Researcher: The target is the molybdopterin synthase sulfur carrier subunit from Macrostomum lignano, with this sequence: MTAVSVKLRFFAKSKELVGCSEADIALDRDNFATGASLKDQICTLFPCLAQLNGCFVLSVNQEYVHPEDCDISVKSGDELAVIPPISGG

The binder is a nanobody, numbered sequentially along its chain rather than by an antibody scheme, and it starts as: QVQLVESGGGSVQAGGSLRLSCAASGSTSSIVKYGWFRQAPGKEREGVAALNPRLDIRYYADSVKGRFTVSLDNAKNTVYLQMNSLKPEDTALYYCAAVDSRSYYDIAFGPYDYWGQGTQVTVSA

The predicted pose of the binder on its target:
Amino acid sequence: MTAVSVKLRFFAKSKELVGCSEADIALDRDNFATGASLKDQICTLFPCLAQLNGCFVLSVNQEYVHPEDCDISVKSGDELAVIPPISGG
Amino acid sequence: QVQLVESGGGSVQAGGSLRLSCAASGSTSSIVKYGWFRQAPGKEREGVAALNPRLDIRYYADSVKGRFTVSLDNAKNTVYLQMNSLKPEDTALYYCAAVDSRSYYDIAFGPYDYWGQGTQVTVSA
Repeated sequence: MTAVSVKLRFFAKSKELVGCSEADIALDRDNFATGASLKDQICTLFPCLAQLNGCFVLSVNQEYVHPEDCDISVKSGDELAVIPPISGG
Repeated sequence: QVQLVESGGGSVQAGGSLRLSCAASGSTSSIVKYGWFRQAPGKEREGVAALNPRLDIRYYADSVKGRFTVSLDNAKNTVYLQMNSLKPEDTALYYCAAVDSRSYYDIAFGPYDYWGQGTQVTVSA
């Protein structure tokens, strides 16, 4: 079992929901089967993000992670981000 | 009933470091989140850092991210705020606070149930 410590940044609506722009979190593994499974763990740690109805994208070290992407690797010190769509348009 | 007692405040020059401690006692098993707040003269109290110990989530205000670290020593029921690279604008009365499980909201700096009396931090230029 390897705990992975990462920085998670929140933008736009996710920043409002969590009440801050970043948090340090611990993930319970360093590999996720899919982008969707990583996204699910983030929503478990931050239930308030359910209000986004899945309308946000994750990034890992400034690279977008799509839900269907496979074998997502994360290591301690990585920076993740929760990026909801901008409102209006 | 939960009591929170802060210590470790003091005076330091800009660029220096301080570590604040918050000893929690009483019914601490019901606490779901600890927070550090501060209030400078003439300003409203603001959240600085918070910790959800069960999930090991640590939250930081924009003004302190990268400089402050919050942590918990479970054996001592003591929450710490490590403050590095201190600036004069960090001068404030610092409070420890805690959220009871019955009042919990998933917001970093929402309402807190228990409050300490505060410890003064003064940062000179």

How does it sit?

Modeller: The structures and binding effects here are all computed estimates, and confirming them would take experiments. In the binder's CDR2, Leu55 rests on target Leu45, Ile57 on Ile25, Leu45 and Phe46, and Tyr59 on Val18, Cys20 and Phe46. Arg58 makes a backbone-to-backbone hydrogen bond with Asp24 in a target strand.

In CDR3, Asp106 hydrogen-bonds to the backbone of target Cys48, while Ala108 pairs its backbone with that of Val18 and touches Cys20. Framework residues Asp62 and Lys65 form salt bridges with target Lys15 and Glu22, respectively, and both hydrogen-bond to Ser21. Lys65 also lies near the target's like-charged Arg9.

Researcher: Taking that as the working design, what would you anticipate from Arg58Gln, Asp106Gln and Ala108Gly together?

Modeller: A large decline in predicted binding. The candidate has no reliable placement on the target. All these binder positions made hydrogen bonds involving target backbone. Glutamine removes the charges at 58 and 106, and glycine may loosen CDR3, but their effects can't be separated.

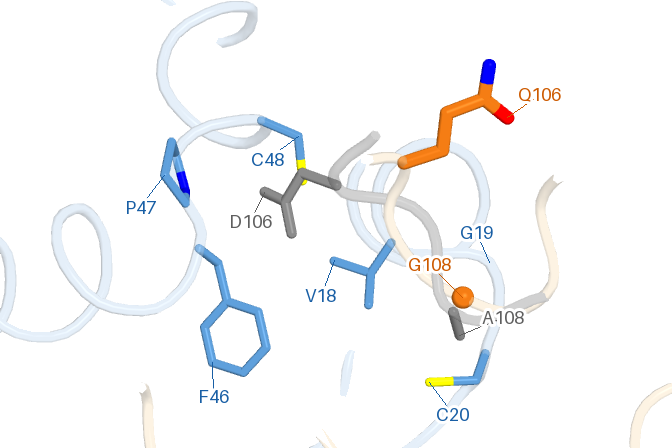
Asp106Gln and Ala108Gly, laid onto the earlier pose near target Val18, Cys20 and Cys48, with old side chains gray, new ones orange and target residues blue. In every panel, a dashed line is a polar contact in that particular model; the discussion ignores those that don't recur across predictions.

Researcher: Does Ile57Pro make the nanobody a weaker binder?

Modeller: Yes, it is predicted to be far weaker, with no trustworthy pose. Ile57 spans the hydrophobic patch of target Ile25, Leu45 and Phe46. Proline has less reach and constrains the backbone, so it probably disturbs both that packing and the neighbouring bond to Asp24.

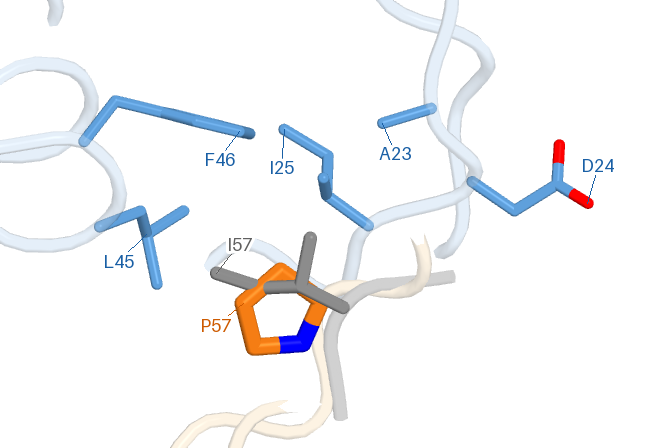
Ile57Pro beside target Ile25, Leu45 and Phe46.

Researcher: Is binding preserved, improved or reduced following Asp106Asn?

Modeller: Reduced, in the prediction. Asn106 loses the hydrogen bond to the target's Cys48 backbone and only grazes Val18, Phe46 and Pro47. The side chains are similar in size, which suggests that the charged carboxylate, a stronger hydrogen-bond acceptor than an amide, is what suits this spot.

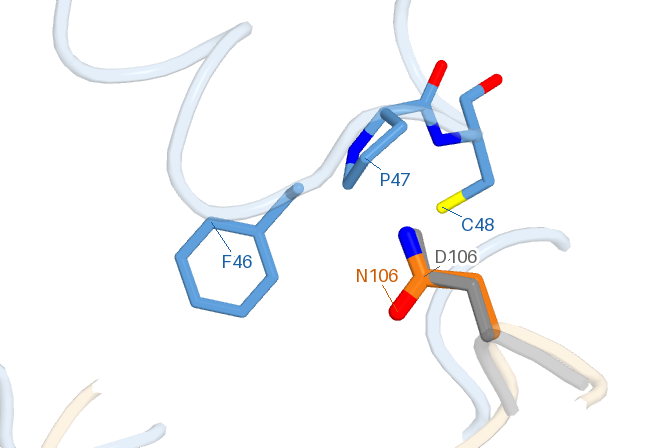
Asp106Asn near target Phe46, Pro47 and Cys48.

Researcher: Would a candidate with Arg58Ala, Tyr59Leu and Ile107Tyr be preferred over the working design?

Modeller: No, the working design is predicted to bind far better, and the candidate's position is uncertain. Leucine removes the ring lying against target Val18, Cys20 and Phe46, and alanine shortens its neighbour. In CDR3, tyrosine adds bulk where Ile107 only skimmed target Leu17, Val18 and Gly19. Any of these could contribute.

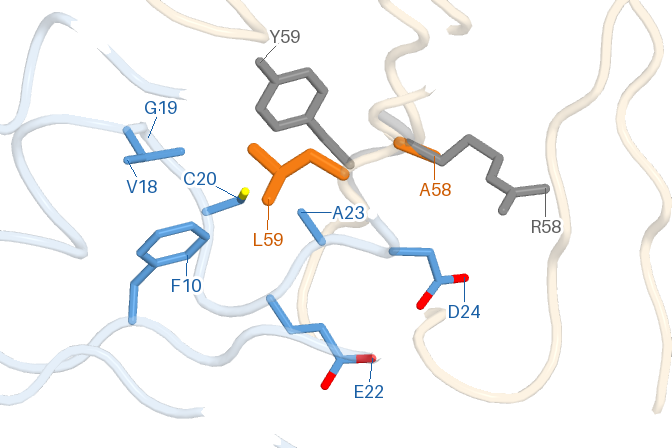
Tyr59Leu and Arg58Ala, laid onto the earlier pose near target Val18, Cys20 and Asp24.

Researcher: What outcome would you expect from Phe109Leu?

Modeller: A steep predicted decline, with no dependable pose. Phe109 hardly meets target Gly19 and Cys20, so its contacts don't explain this. The ring may support the shape of CDR3.

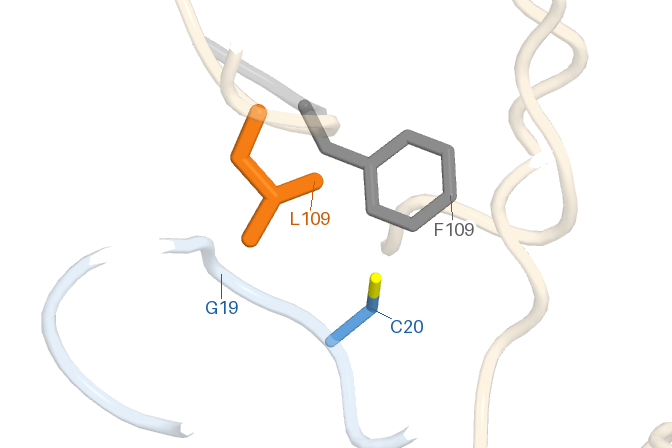
Phe109Leu beside target Gly19 and Cys20.

Researcher: Does Val99Thr weaken binding?

Modeller: No, it is predicted to strengthen it, so this becomes the working design. Neither side chain at this CDR3 position makes steady contact with the target. The gains appear elsewhere: binder Tyr59 now meets target Ala23, Tyr105 meets Pro47, and Asp106 meets Phe46. Swapping a methyl for a hydroxyl may subtly change how the loop sits.

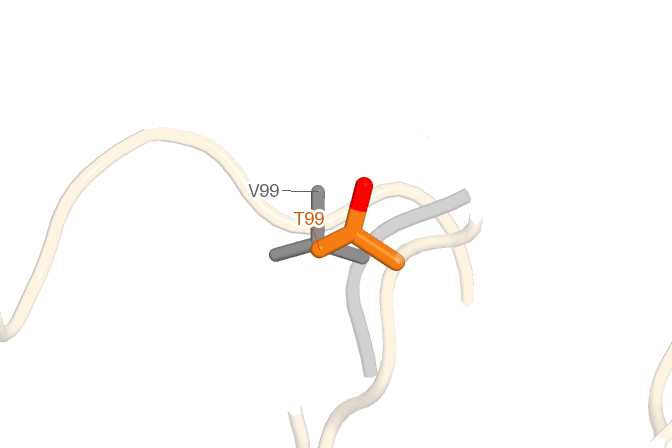
Val99Thr, with no target residue close enough to be drawn.

Researcher: With Tyr59Lys, Tyr105Met and Phe109Arg, is binding preserved, improved or reduced?

Modeller: Greatly reduced in the model, and the candidate can't be placed with confidence. It gives up the binder's aromatic rings against target Phe46 and Pro47, along with the ring at 109. Lysine also brings a charge to a largely nonpolar patch, though no single replacement can be blamed.

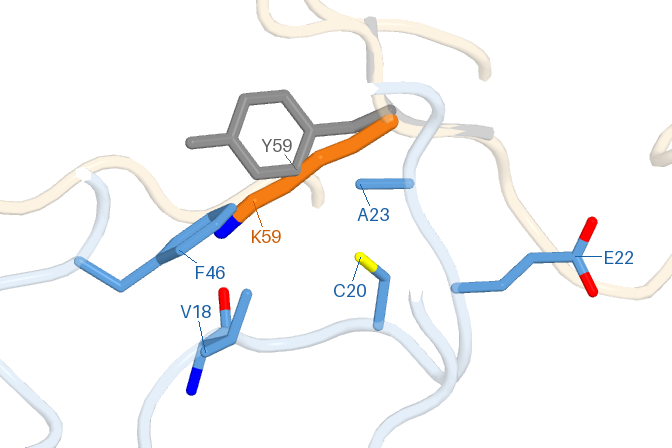
Tyr59Lys, laid onto the earlier pose near target Val18, Cys20, Ala23 and Phe46.

Researcher: Would Arg58Lys be preferred for engaging the target?

Modeller: No, neither version is predicted to bind better, so arginine stays. Lysine gives up some packing against target Asp24 but keeps the backbone hydrogen bond. That bond uses main-chain atoms, which probably explains why another long, positive side chain serves about as well.

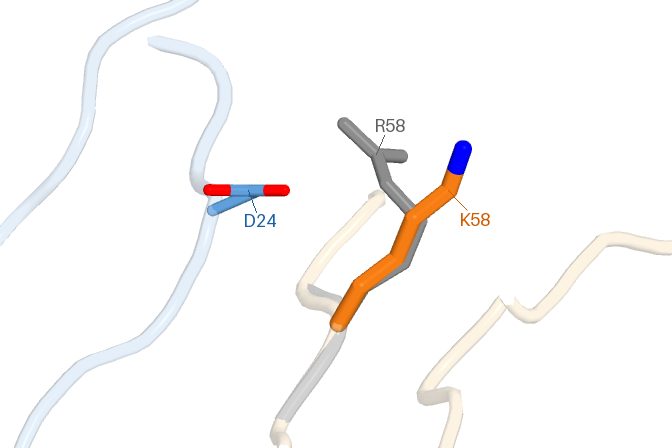
Arg58Lys beside target Asp24.

Researcher: If you tried Tyr59Trp, what would you anticipate?

Modeller: A large drop in computed binding, with no settled pose. Tyr59 fits against target Val18, Cys20, Ala23 and Phe46. Tryptophan is aromatic too, but its double ring is broader and lacks the hydroxyl. I infer that this site needs a particular shape as well as a hydrophobic surface.

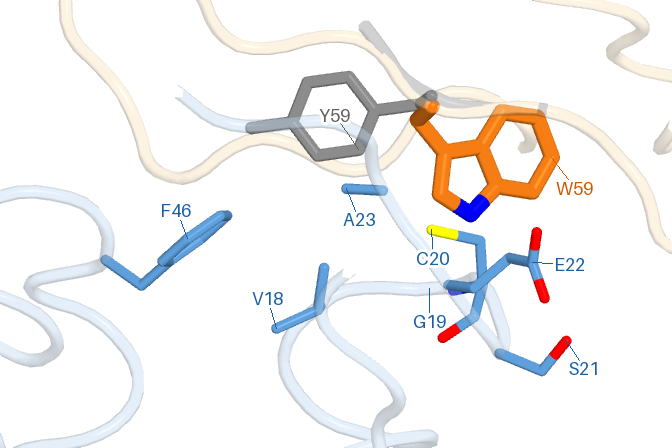
Tyr59Trp, laid onto the earlier pose near target Val18, Cys20, Ala23 and Phe46.

Researcher: Do Arg58Met, Tyr105Leu and Ala108Gly make a weaker binder?

Modeller: Yes, far weaker by prediction, and no convincing pose emerges. The candidate loses the positive charge beside target Asp24, the ring against Pro47 and the methyl by Cys20. Ala108Gly also appeared in an earlier large decline, but again with other replacements, so it is only a suspect.

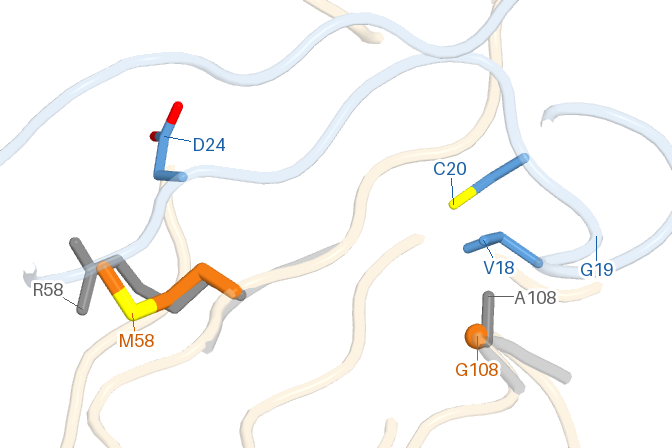
Arg58Met and Ala108Gly near target Val18, Cys20 and Asp24.

Researcher: Is binding preserved, improved or reduced following Asn52Arg, Arg58Lys and Ile107Asn?

Modeller: Improved, according to the prediction, and all three pass into the working design. In CDR2, Asn52 had no steady target contact, whereas the longer Arg52 hydrogen-bonds to the backbone of Leu45. In CDR3, Asn107 turns a glancing contact into a hydrogen bond to the target's Leu17 backbone and sits against Val18. Lys58 keeps its bond to Asp24, while binder Tyr105 loses its packing against Pro47.

Both new bonds reach target helices, whose backbone can offer partners for polar side chains. Since Arg58Lys alone was neutral, the other replacements are the likelier contributors, but neither is isolated.

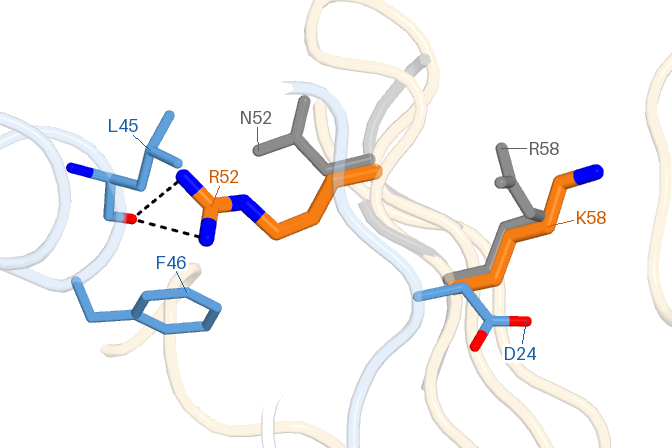
Arg58Lys and Asn52Arg near target Asp24, Leu45 and Phe46.

Researcher: Would the combination of Asp56Ser, Ile57Met and Tyr105Ile be preferred?

Modeller: No, the working design is expected to bind much better, and this candidate lacks a credible pose. Binder Asp56 and Tyr105 only brush target Asp24 and Pro47, so suspicion falls on position 57. Flexible methionine may cover Ile25, Leu45 and Phe46 less snugly than branched isoleucine, though the combination can't establish that.

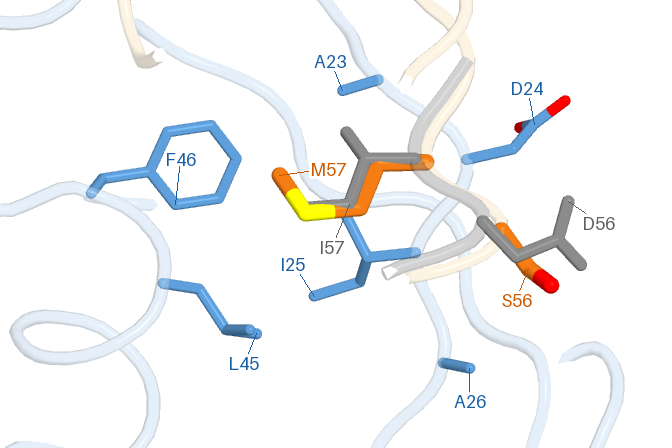
Ile57Met and Asp56Ser near target Asp24, Ile25, Leu45 and Phe46.

Researcher: What would you anticipate from Asp56Tyr, Asp106Phe and Asn107Gln?

Modeller: A large predicted decline. Phe106 still lies against target Pro47 and Cys48, but loses the Phe46 contact and the hydrogen bond to Cys48. Gln107 still touches Val18 but no longer bonds to Leu17. Tyr56, like the aspartate, scarcely reaches Asp24. The pattern suggests that the remaining packing can't compensate for those missing bonds to the target's backbone.

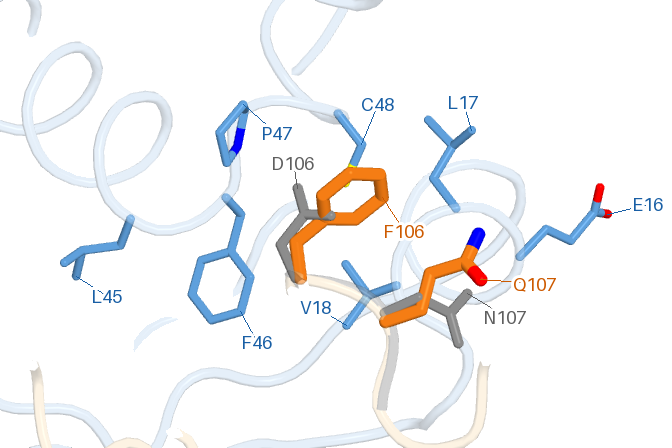
Asp106Phe and Asn107Gln near target Leu17, Val18, Pro47 and Cys48.

Researcher: Does Ala108Leu weaken the binder?

Modeller: Yes, predicted binding is far weaker, with no clear placement. Ala108 sits against target Cys20, close enough for its backbone to bond with that of Val18. Leucine probably needs more room than that approach allows.

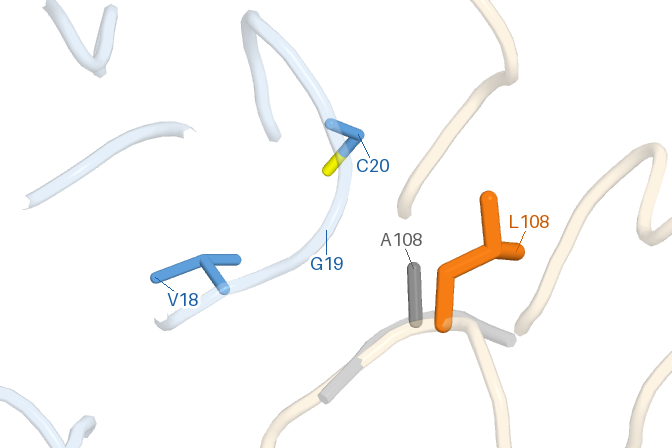
Ala108Leu beside target Val18, Gly19 and Cys20.

Researcher: Is binding preserved, improved or reduced by Ser103Glu?

Modeller: Preserved, in the model, and the working design keeps serine. Neither residue at this CDR3 position makes lasting contact with the target, so the added charge apparently has little to attract or repel.

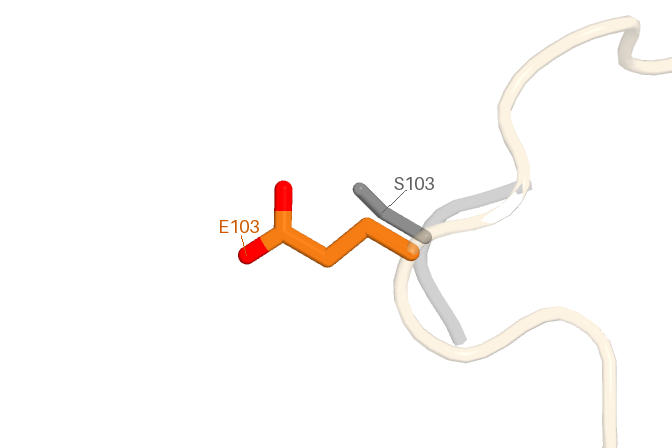
Ser103Glu, with no target residue near enough to be drawn.

Researcher: Would Asp56Gly be preferred over the working design?

Modeller: No, their predicted binding is about equal, so aspartate remains. Both residues make only marginal contact with target Asp24. Removing a negative charge near another might seem useful, but this side chain appears too peripheral to matter much.

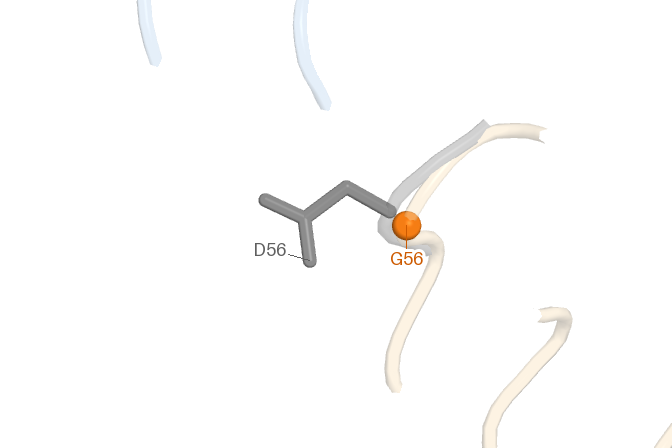
Asp56Gly, with no target residue within drawing range.

Researcher: What would you expect from Asp106Tyr, Asn107Tyr and Ala108Glu?

Modeller: A severe decline in modelled binding, without a reliable pose. This stretch of CDR3 bonds to the backbone of target Cys48, Leu17 and Val18. Bulky rings displace its short polar side chains, and a larger, charged residue goes beside Cys20. Crowding is plausible, though each replacement's share is unknown.

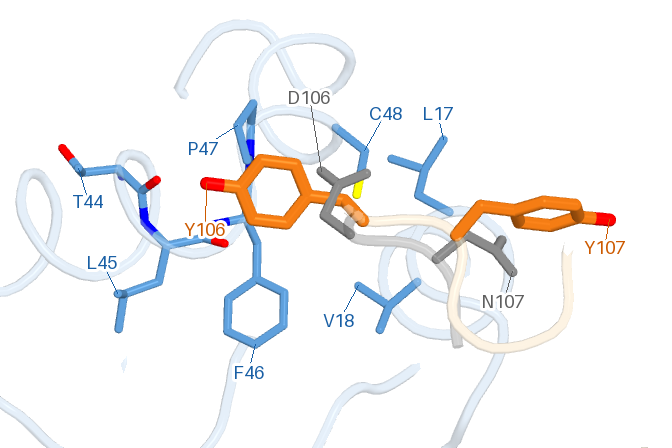
Asp106Tyr and Asn107Tyr, laid onto the earlier pose near target Leu17, Val18, Phe46 and Cys48.

Researcher: Does Leu55Tyr make it a weaker binder?

Modeller: No, predicted binding is essentially unchanged, and leucine is kept. Tyrosine rests against target Leu45 just as leucine does. This position seems to have room for a ring without gaining from it.

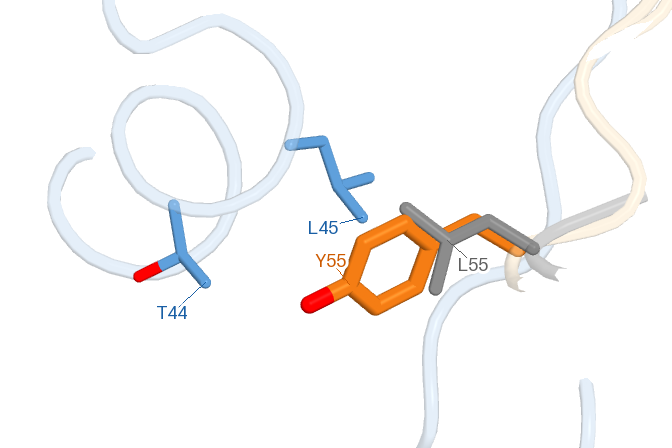
Leu55Tyr beside target Thr44 and Leu45.

Researcher: Which design comes out best overall?

Modeller: The one carrying Asn52Arg, Arg58Lys, Val99Thr and Ile107Asn. It is predicted to bind far better than the starting design, although confidence in its interface is only moderate. Its sequence is: QVQLVESGGGSVQAGGSLRLSCAASGSTSSIVKYGWFRQAPGKEREGVAALRPRLDIKYYADSVKGRFTVSLDNAKNTVYLQMNSLKPEDTALYYCAATDSRSYYDNAFGPYDYWGQGTQVTVSA

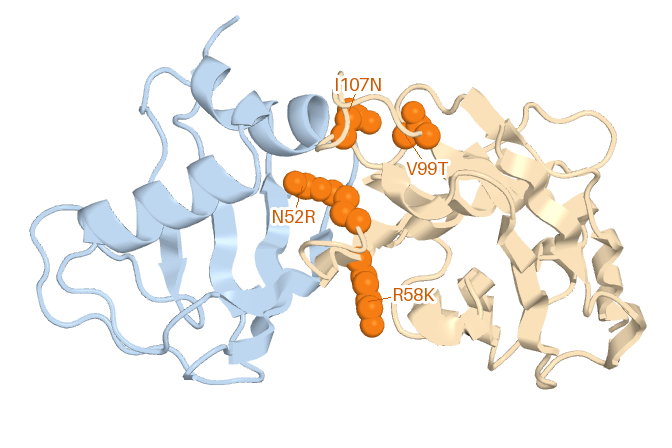
The whole final complex, with the target pale blue, the binder pale orange and the side chains that differ from the start as orange spheres.

Researcher: So what does this target want from a binder?

Modeller: The predictions favor closely fitted hydrophobic side chains surrounded by hydrogen bonds to the target's backbone. The packing comes mainly from binder Ile57, against target Ile25, Leu45 and Phe46, and Tyr59, against Val18, Cys20, Ala23 and Phe46. Around them, the models favor aspartate at 106 for Cys48, a small alanine at 108 for Val18, and arginine or lysine at 58, whose backbone pairs with Asp24. Arg52 and Asn107, favored as part of one combination, add bonds to Leu45 and Leu17. Framework Asp62 and Lys65 meet target Ser21 and Glu22, but their importance is untested.

Threonine at 99 and phenylalanine at 109 are favored despite little or no direct contact, perhaps for shaping CDR3. Binder positions 55, 56 and 103 each tolerate a replacement without benefit. The predictions argue against proline at 57, tryptophan at 59, leucine at 108 or 109, and giving up the carboxylate at 106.